The binder covers a helical surface on a tail tube GTA-gp10-like protein from Hyphomicrobiales, where aliphatic and aromatic side chains lie among a few polar ones. We have no binding measurements: every structure and outcome described here is predicted by computation.

Target sequence, possibly one domain of the protein: MSTLSVNGARGEVALRVGGVDLVIAAEIGRLAAVSTALECKSFIDLYQRLLGAEVAATMAAIQHLTVKGDAGQAVQELRLTDFTACKNAFTAALMHHVGEDAGKDAAVKEGETATKKSPSPSETG

Starting minibinder, 65 residues in three helices: SVRKAQLLEAMRKLRKVHRDFKASTSRKERALLRLKMKLYIVIIEAFMGPDEYEAIDLIEEVRRD

Computed backbone of the complex, before any changes:
């Protein structure tokens, strides 16, 4: 099975539906399109719908969150056995979306980056 | 399992956001962190079965704030 390139640092997630390989991402504009299609009332509602294994929500997510691959074909090939893979992929994408700005900020706050090393003040002393 | 690893990762993220919320004094930041906590709870609940007592306990702890 060929796999499309996946940029995990940008929140891209691989998803295979039927015989179709996709790459999805929970970018804010795409989430807005899903939210509109499902008539969601909030981000909480949107997340619940996307993770609830609903047919309509799963199809809307495939249609709007796909950044690479043939989403239309994937919707046509969607089977009951694909819903677990979809839920897992949507979860990974949403995990990145909810933590995207805070995740990078959290890594900086936890000192994993250049700010982790001891402050320069001791070097100037 | 992959499902278990995803659940544990979401729980770790929720614990971190909860700590940040408790430490924050910014009204806007706390509002955003509260939304993120609710979203992580949605994710956790989507993967947890009835026997996920660690997840249940964490959600209860977070909801007390």

The first design makes p.Gln6Leu in binder helix 1, where the glutamine hydrogen-bonds to the backbone of target Asn88. Predicted binding is stronger, and this becomes the best design so far. Leu6 lies against target Asn88, Thr91 and Met95, and the nonpolar surface it buries probably outweighs the lost hydrogen bond. The binder also shifts, loosening its Ala10 from target Met95 and its Leu35 and Lys38 from target Ile44.

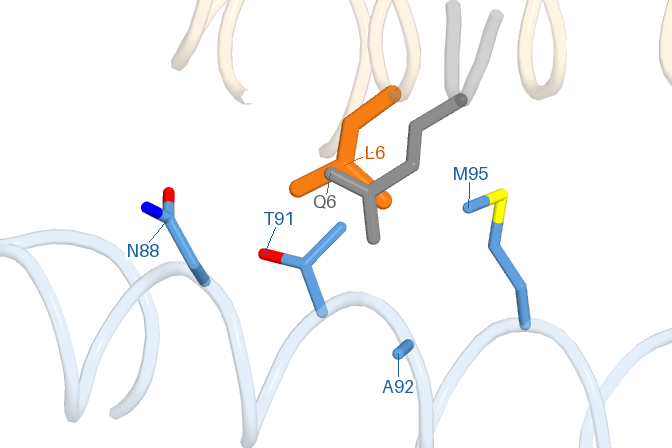
p.Gln6Leu beside target Asn88, Thr91, Ala92 and Met95, with the old side chain gray, the new one orange and target residues blue. Here and below, any dashes link polar atoms that lie close in one sampled model; only those that persist from model to model count as bonds in the text.

With Leu6 in place, p.Arg63Glu reverses a charge in helix 3, at a residue with no consistent contact with the target. Predicted binding is about the same, and Arg63 stays. The pose moves, but the glutamate finds no partner either, so this charge seems to matter little.

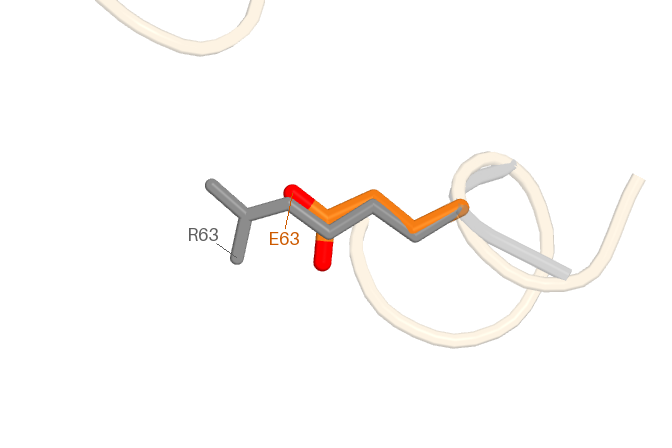
p.Arg63Glu, with the old binder overlaid on the new pose and no target residue near enough to draw.

Two substitutions come together in helix 2, p.Leu35Arg and p.Val42Gln. Binder Leu35 grazes target Ile44, while Val42 rests against target Ile44, Tyr47 and Gln48. Predicted binding is far weaker, and the pair is dropped. The binder can no longer be placed reliably. Polar groups may be costly to bury beside target Ile44 and Tyr47, though either substitution could be responsible.

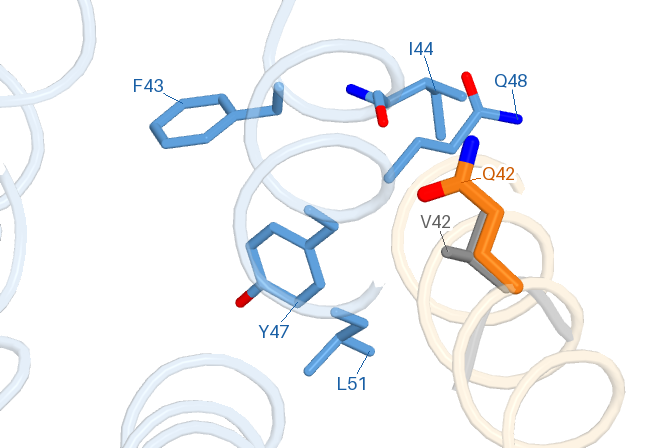
p.Val42Gln near target Phe43, Ile44, Tyr47, Gln48 and Leu51, with the variant overlaid on the earlier pose.

In helix 1, p.Lys13Ile replaces a lysine that only brushes target Met95. The result is much weaker predicted binding, so Lys13 is kept. The isoleucine makes no lasting contact, and the binder shifts so that its Tyr40 meets target Met95 and hydrogen-bonds to that residue's backbone. These contacts do not explain so large a loss.

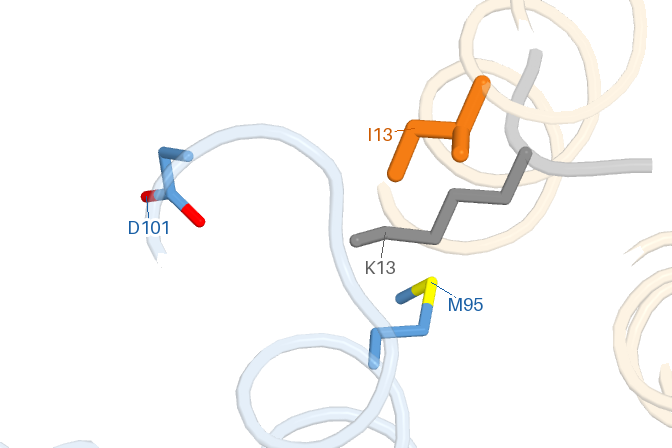
p.Lys13Ile with target Met95 and Asp101.

Farther along helix 1, p.Asp20Tyr changes an aspartate that does not engage the target. Predicted binding hardly moves, and the substitution is set aside. The tyrosine also stays clear of the interface, presumably leaving its ring nothing on the target to cover.

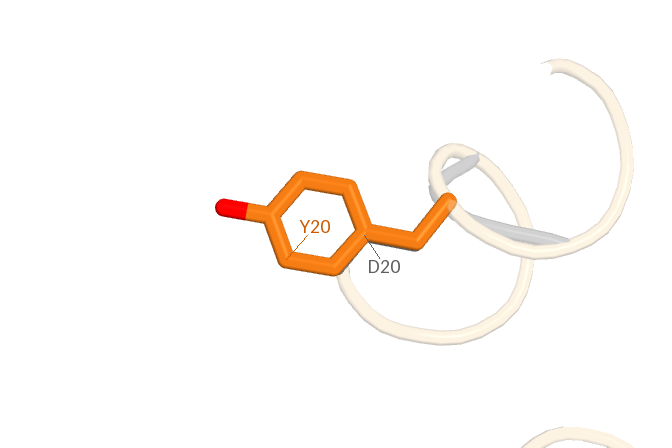
p.Asp20Tyr, with the old binder overlaid on the new pose and no target residue in range.

The next design combines p.Phe47Tyr in helix 2 with p.Gly49Leu in the following loop. Binder Phe47 leans on target Lys87 and Thr91, and Gly49 has no regular partner. Predicted binding is stronger, and both substitutions join Leu6 in the best design so far. In a shifted pose, binder Tyr47 keeps the ring contacts and adds hydrogen bonds to target Asn88 and Thr91, while Leu49 stays off the target. The hydroxyl could be helping, but so could replacing a flexible glycine, and this design cannot separate the two.

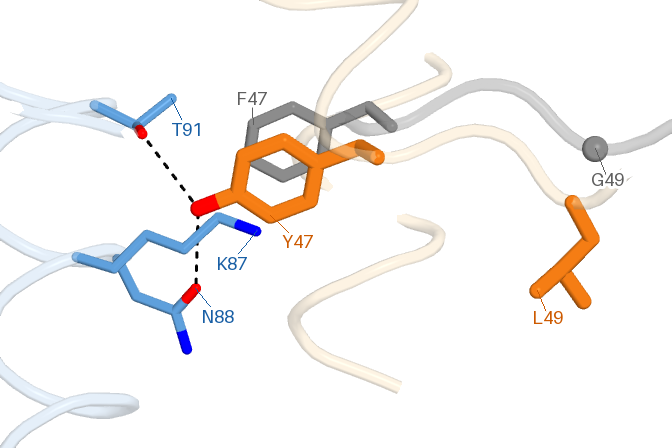
p.Phe47Tyr and p.Gly49Leu with target Lys87, Asn88 and Thr91.

In helix 2, p.Tyr40Lys replaces a ring that sits against target Val98. Predicted binding is far weaker, and Tyr40 remains. No dependable arrangement of the complex emerges. A flexible, charged lysine is probably a poor cover for the valine's nonpolar surface.

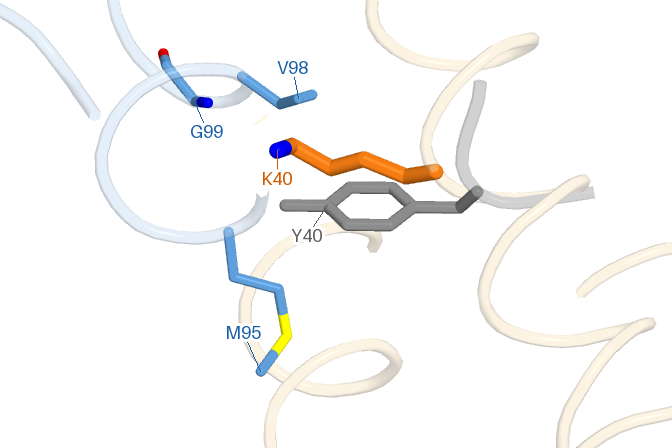
p.Tyr40Lys with target Met95, Val98 and Gly99.

One turn along, p.Ile43Met alters a binder residue nestled against target Tyr47 and Leu51. This design is predicted to bind more weakly and is not kept. Met43 retains those neighbours and reaches target Leu94 and Met95. Elsewhere, binder Ala10 regains target Met95, while Leu6 loses target Thr91. Touching more residues need not mean fitting better: the compact, branched isoleucine may suit this space more closely than a long, flexible chain.

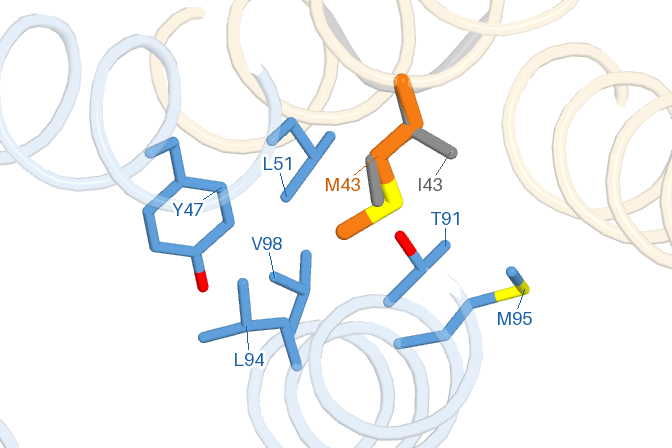
p.Ile43Met among target Tyr47, Leu51, Thr91, Leu94, Met95 and Val98.

Another design pairs p.Leu32Lys in helix 2 with p.Ile59Leu in helix 3. Binder Leu32 just reaches target Gly103, and Ile59 has no stable contact with the target. There is little change in predicted binding, and neither is carried forward. Both new side chains stay off the target, suggesting that the light touch on its Gly103 contributes little.

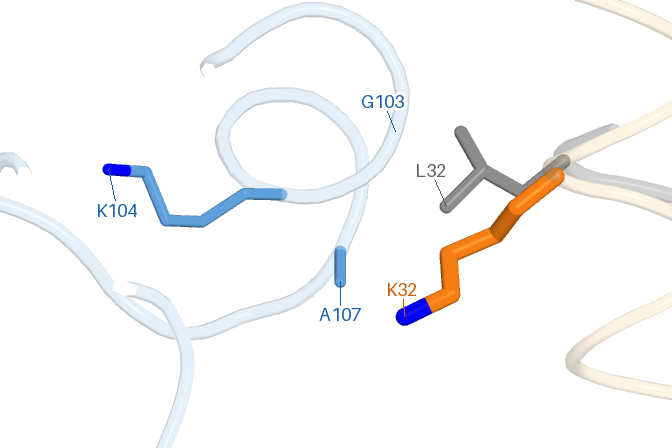
p.Leu32Lys with target Gly103, Lys104 and Ala107.

The substitutions p.Leu35Tyr and p.Val42Asn are made together. Binder Leu35 skims target Ile44, and Val42 now sits against target Tyr47 and Gln48. Predicted binding comes out much weaker, so both are discarded. Tyr35 lies against target Ile44, Ala102 and Gly103, but Asn42 only grazes target Ile44, Gln48 and Leu51. Binder Ala46 loses its backbone hydrogen bond to target Lys87, and Tyr40 gains one to the backbone of target Met95. Losing the valine's snug nonpolar fit is a plausible cause, although the tyrosine may share responsibility.

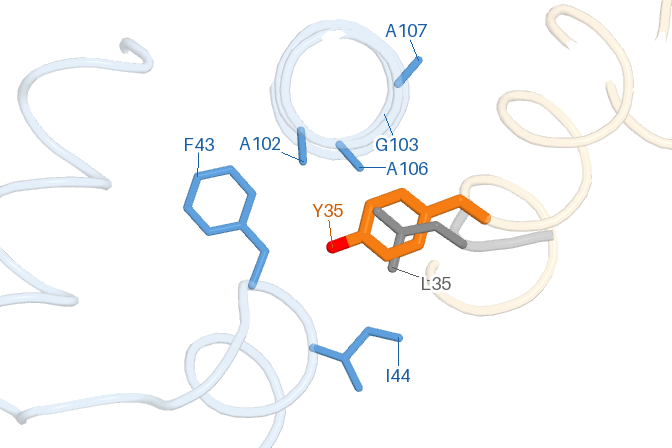
p.Leu35Tyr with target Phe43, Ile44, Ala102, Gly103, Ala106 and Ala107.

With p.Tyr40Trp, the binder ring beside target Val98 grows larger. Predicted binding is essentially unchanged, and the tyrosine stays. Trp40 covers target Met95 as well as Val98, while binder Leu6 slips off target Thr91, so gain and loss may cancel. Set beside the lysine design, this suggests that position 40 needs a broad nonpolar face, which either ring supplies.

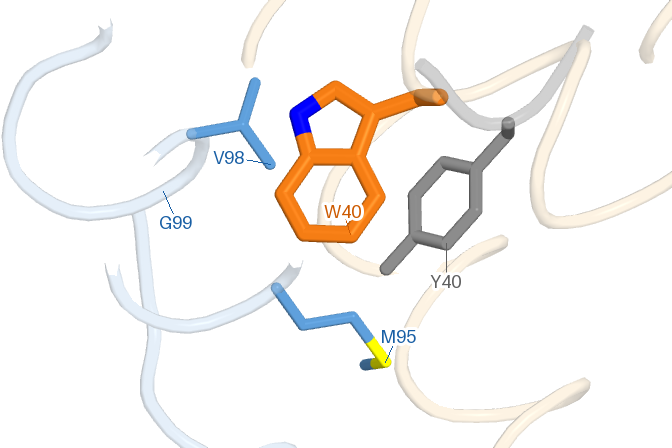
p.Tyr40Trp with target Met95, Val98 and Gly99.

The single substitution p.Leu35Phe changes the binder leucine that lightly touches target Ile44. Predicted binding holds level, and Leu35 is retained. The phenylalanine settles against target Phe43 and Ile44 without evident benefit. A ring is therefore tolerated here, which points toward position 42 in the paired losses, though it does not clear arginine or tyrosine at position 35.

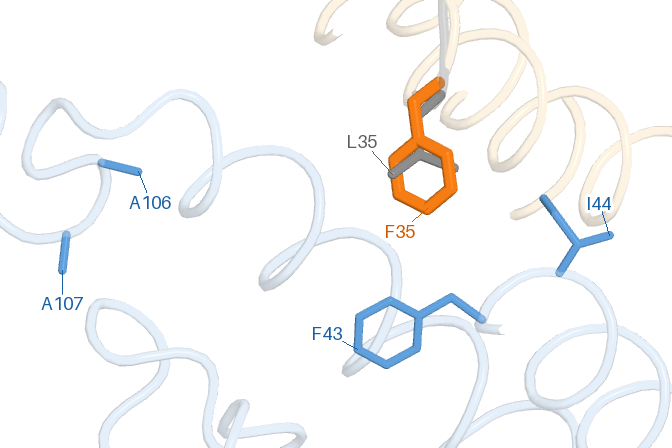
p.Leu35Phe with target Phe43, Ile44, Ala106 and Ala107.

In p.Ile43Tyr, an aromatic residue replaces the binder isoleucine that contacts target Tyr47 and Leu51. Predicted binding is far weaker, and Ile43 stays. The model finds no convincing placement for the binder. The rigid ring and its hydroxyl are probably hard to accommodate, consistent with a site sensitive enough to shape that even methionine carries a cost.

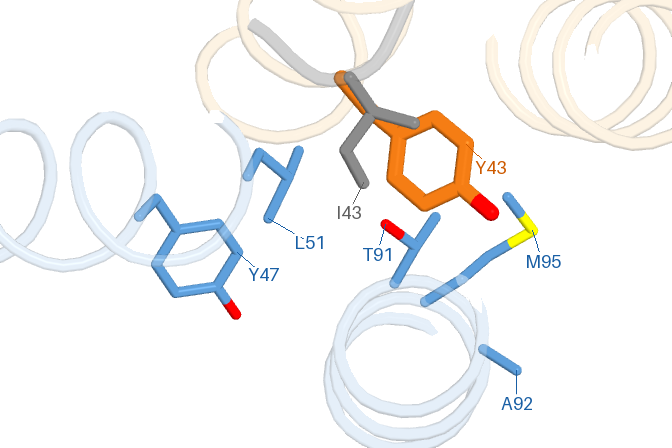
p.Ile43Tyr among target Tyr47, Leu51, Thr91, Ala92 and Met95.

Also in helix 2, p.Leu39Glu changes a leucine surrounded by target Phe43, Ile44, Tyr47 and Val98. The design is dropped, with much weaker predicted binding. How it would sit on the target is uncertain. A carboxylate in this hydrophobic pocket would have to shed its water with no positive charge to compensate, which likely accounts for the loss.

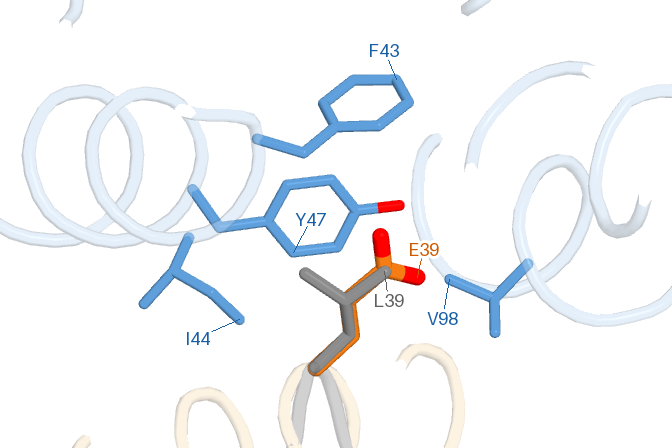
p.Leu39Glu among target Phe43, Ile44, Tyr47 and Val98, with the variant overlaid on the earlier pose.

At the binder's C-terminus, p.Asp65Asn neutralizes a side chain that has no persistent contact with the target. Predicted binding is much as before, and Asp65 is left in place. The asparagine is equally unengaged, so this end probably lies too far away to matter.

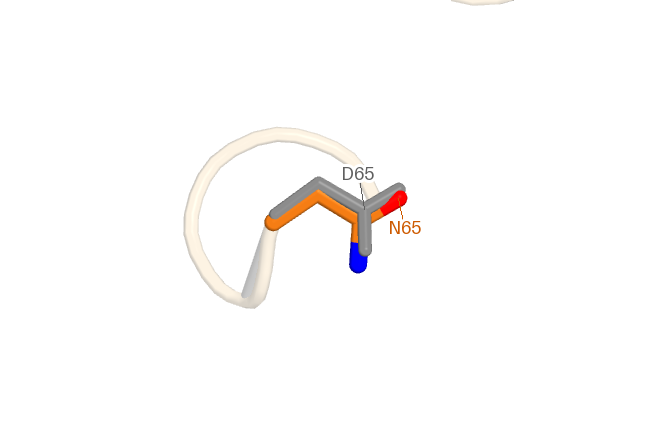
p.Asp65Asn, with no target residue close enough to show.

The substitution p.Tyr47Ser shrinks binder Tyr47, which lies against target Lys87 and Thr91 and hydrogen-bonds to target Asn88 and Thr91. Predicted binding is stronger, making this the best design so far, with Leu6 and Leu49 retained. Ser47 only brushes target Thr91, while binder Ile43 gains contact with target Met95. Removing the ring may let helix 2 seat more closely on the hydrophobic surface. The tyrosine's hydrogen bonds appear dispensable, whatever they added in the earlier pair.

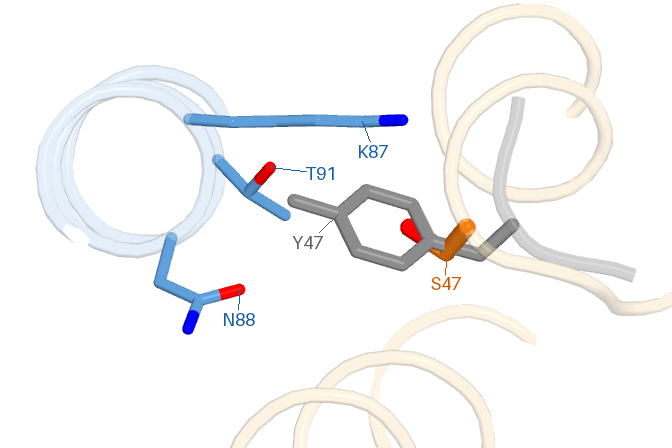
p.Tyr47Ser with target Lys87, Asn88 and Thr91.

Back in helix 1, p.Ala10Gln lengthens a side chain that makes glancing contact with target Met95. Predicted binding becomes far weaker, and Ala10 is kept. No trustworthy pose is obtained. The alanine may matter for its small size, with a longer, polar glutamine crowding the spot where the binder closes around target Met95.

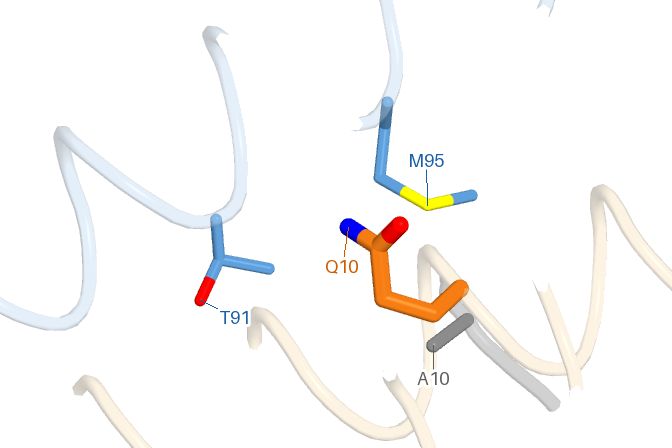
p.Ala10Gln with target Thr91 and Met95.

The best design overall carries p.Gln6Leu, p.Phe47Ser and p.Gly49Leu relative to the start. Its predicted binding is far stronger than that of the starting binder, and its interface is modelled with confidence.

Final sequence: SVRKALLLEAMRKLRKVHRDFKASTSRKERALLRLKMKLYIVIIEASMLPDEYEAIDLIEEVRRD

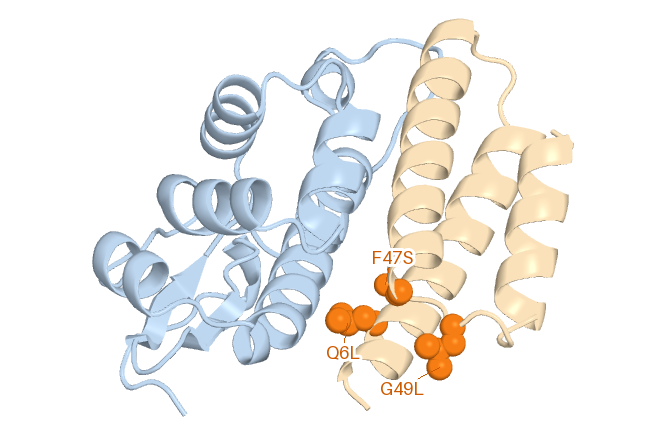
The whole final complex, with the target pale blue, the binder pale orange and the side chains that differ from the start as orange spheres.

On this target, the predictions favor a closely fitted nonpolar face on binder helix 2. Leu39 fills the pocket formed by target Phe43, Ile44, Tyr47 and Val98. Ile43 meets target Tyr47, Leu51, Leu94 and Met95, and does better than methionine or tyrosine. Position 40 suits an aromatic ring over target Val98. Val42, against target Tyr47 and Gln48, is best left nonpolar, though it is only ever changed alongside position 35. Hydrogen bonds flank this core, from binder Lys36 to the backbone of target Val98 and from the backbone of binder Ala46 to target Lys87; neither position is varied.

On helix 1, the predictions favor leucine at position 6, covering target Asn88, Thr91, Ala92 and Met95, with binder Val2 and Glu9 resting on target Asn88 and Met95 respectively. They also favor a small residue at 10 and keeping the lysine at 13. At binder position 47, a small serine is preferred to tyrosine, while Leu49 is carried along without separate evidence of benefit. The changes to avoid are charge at 39 or 40, a longer or bulkier side chain at 10 or 43, and polar residues at 35 and 42 together. The substitutions tried at the binder's edge or away from the interface, at 20, 32, 59, 63 and 65, leave predicted binding about where it is.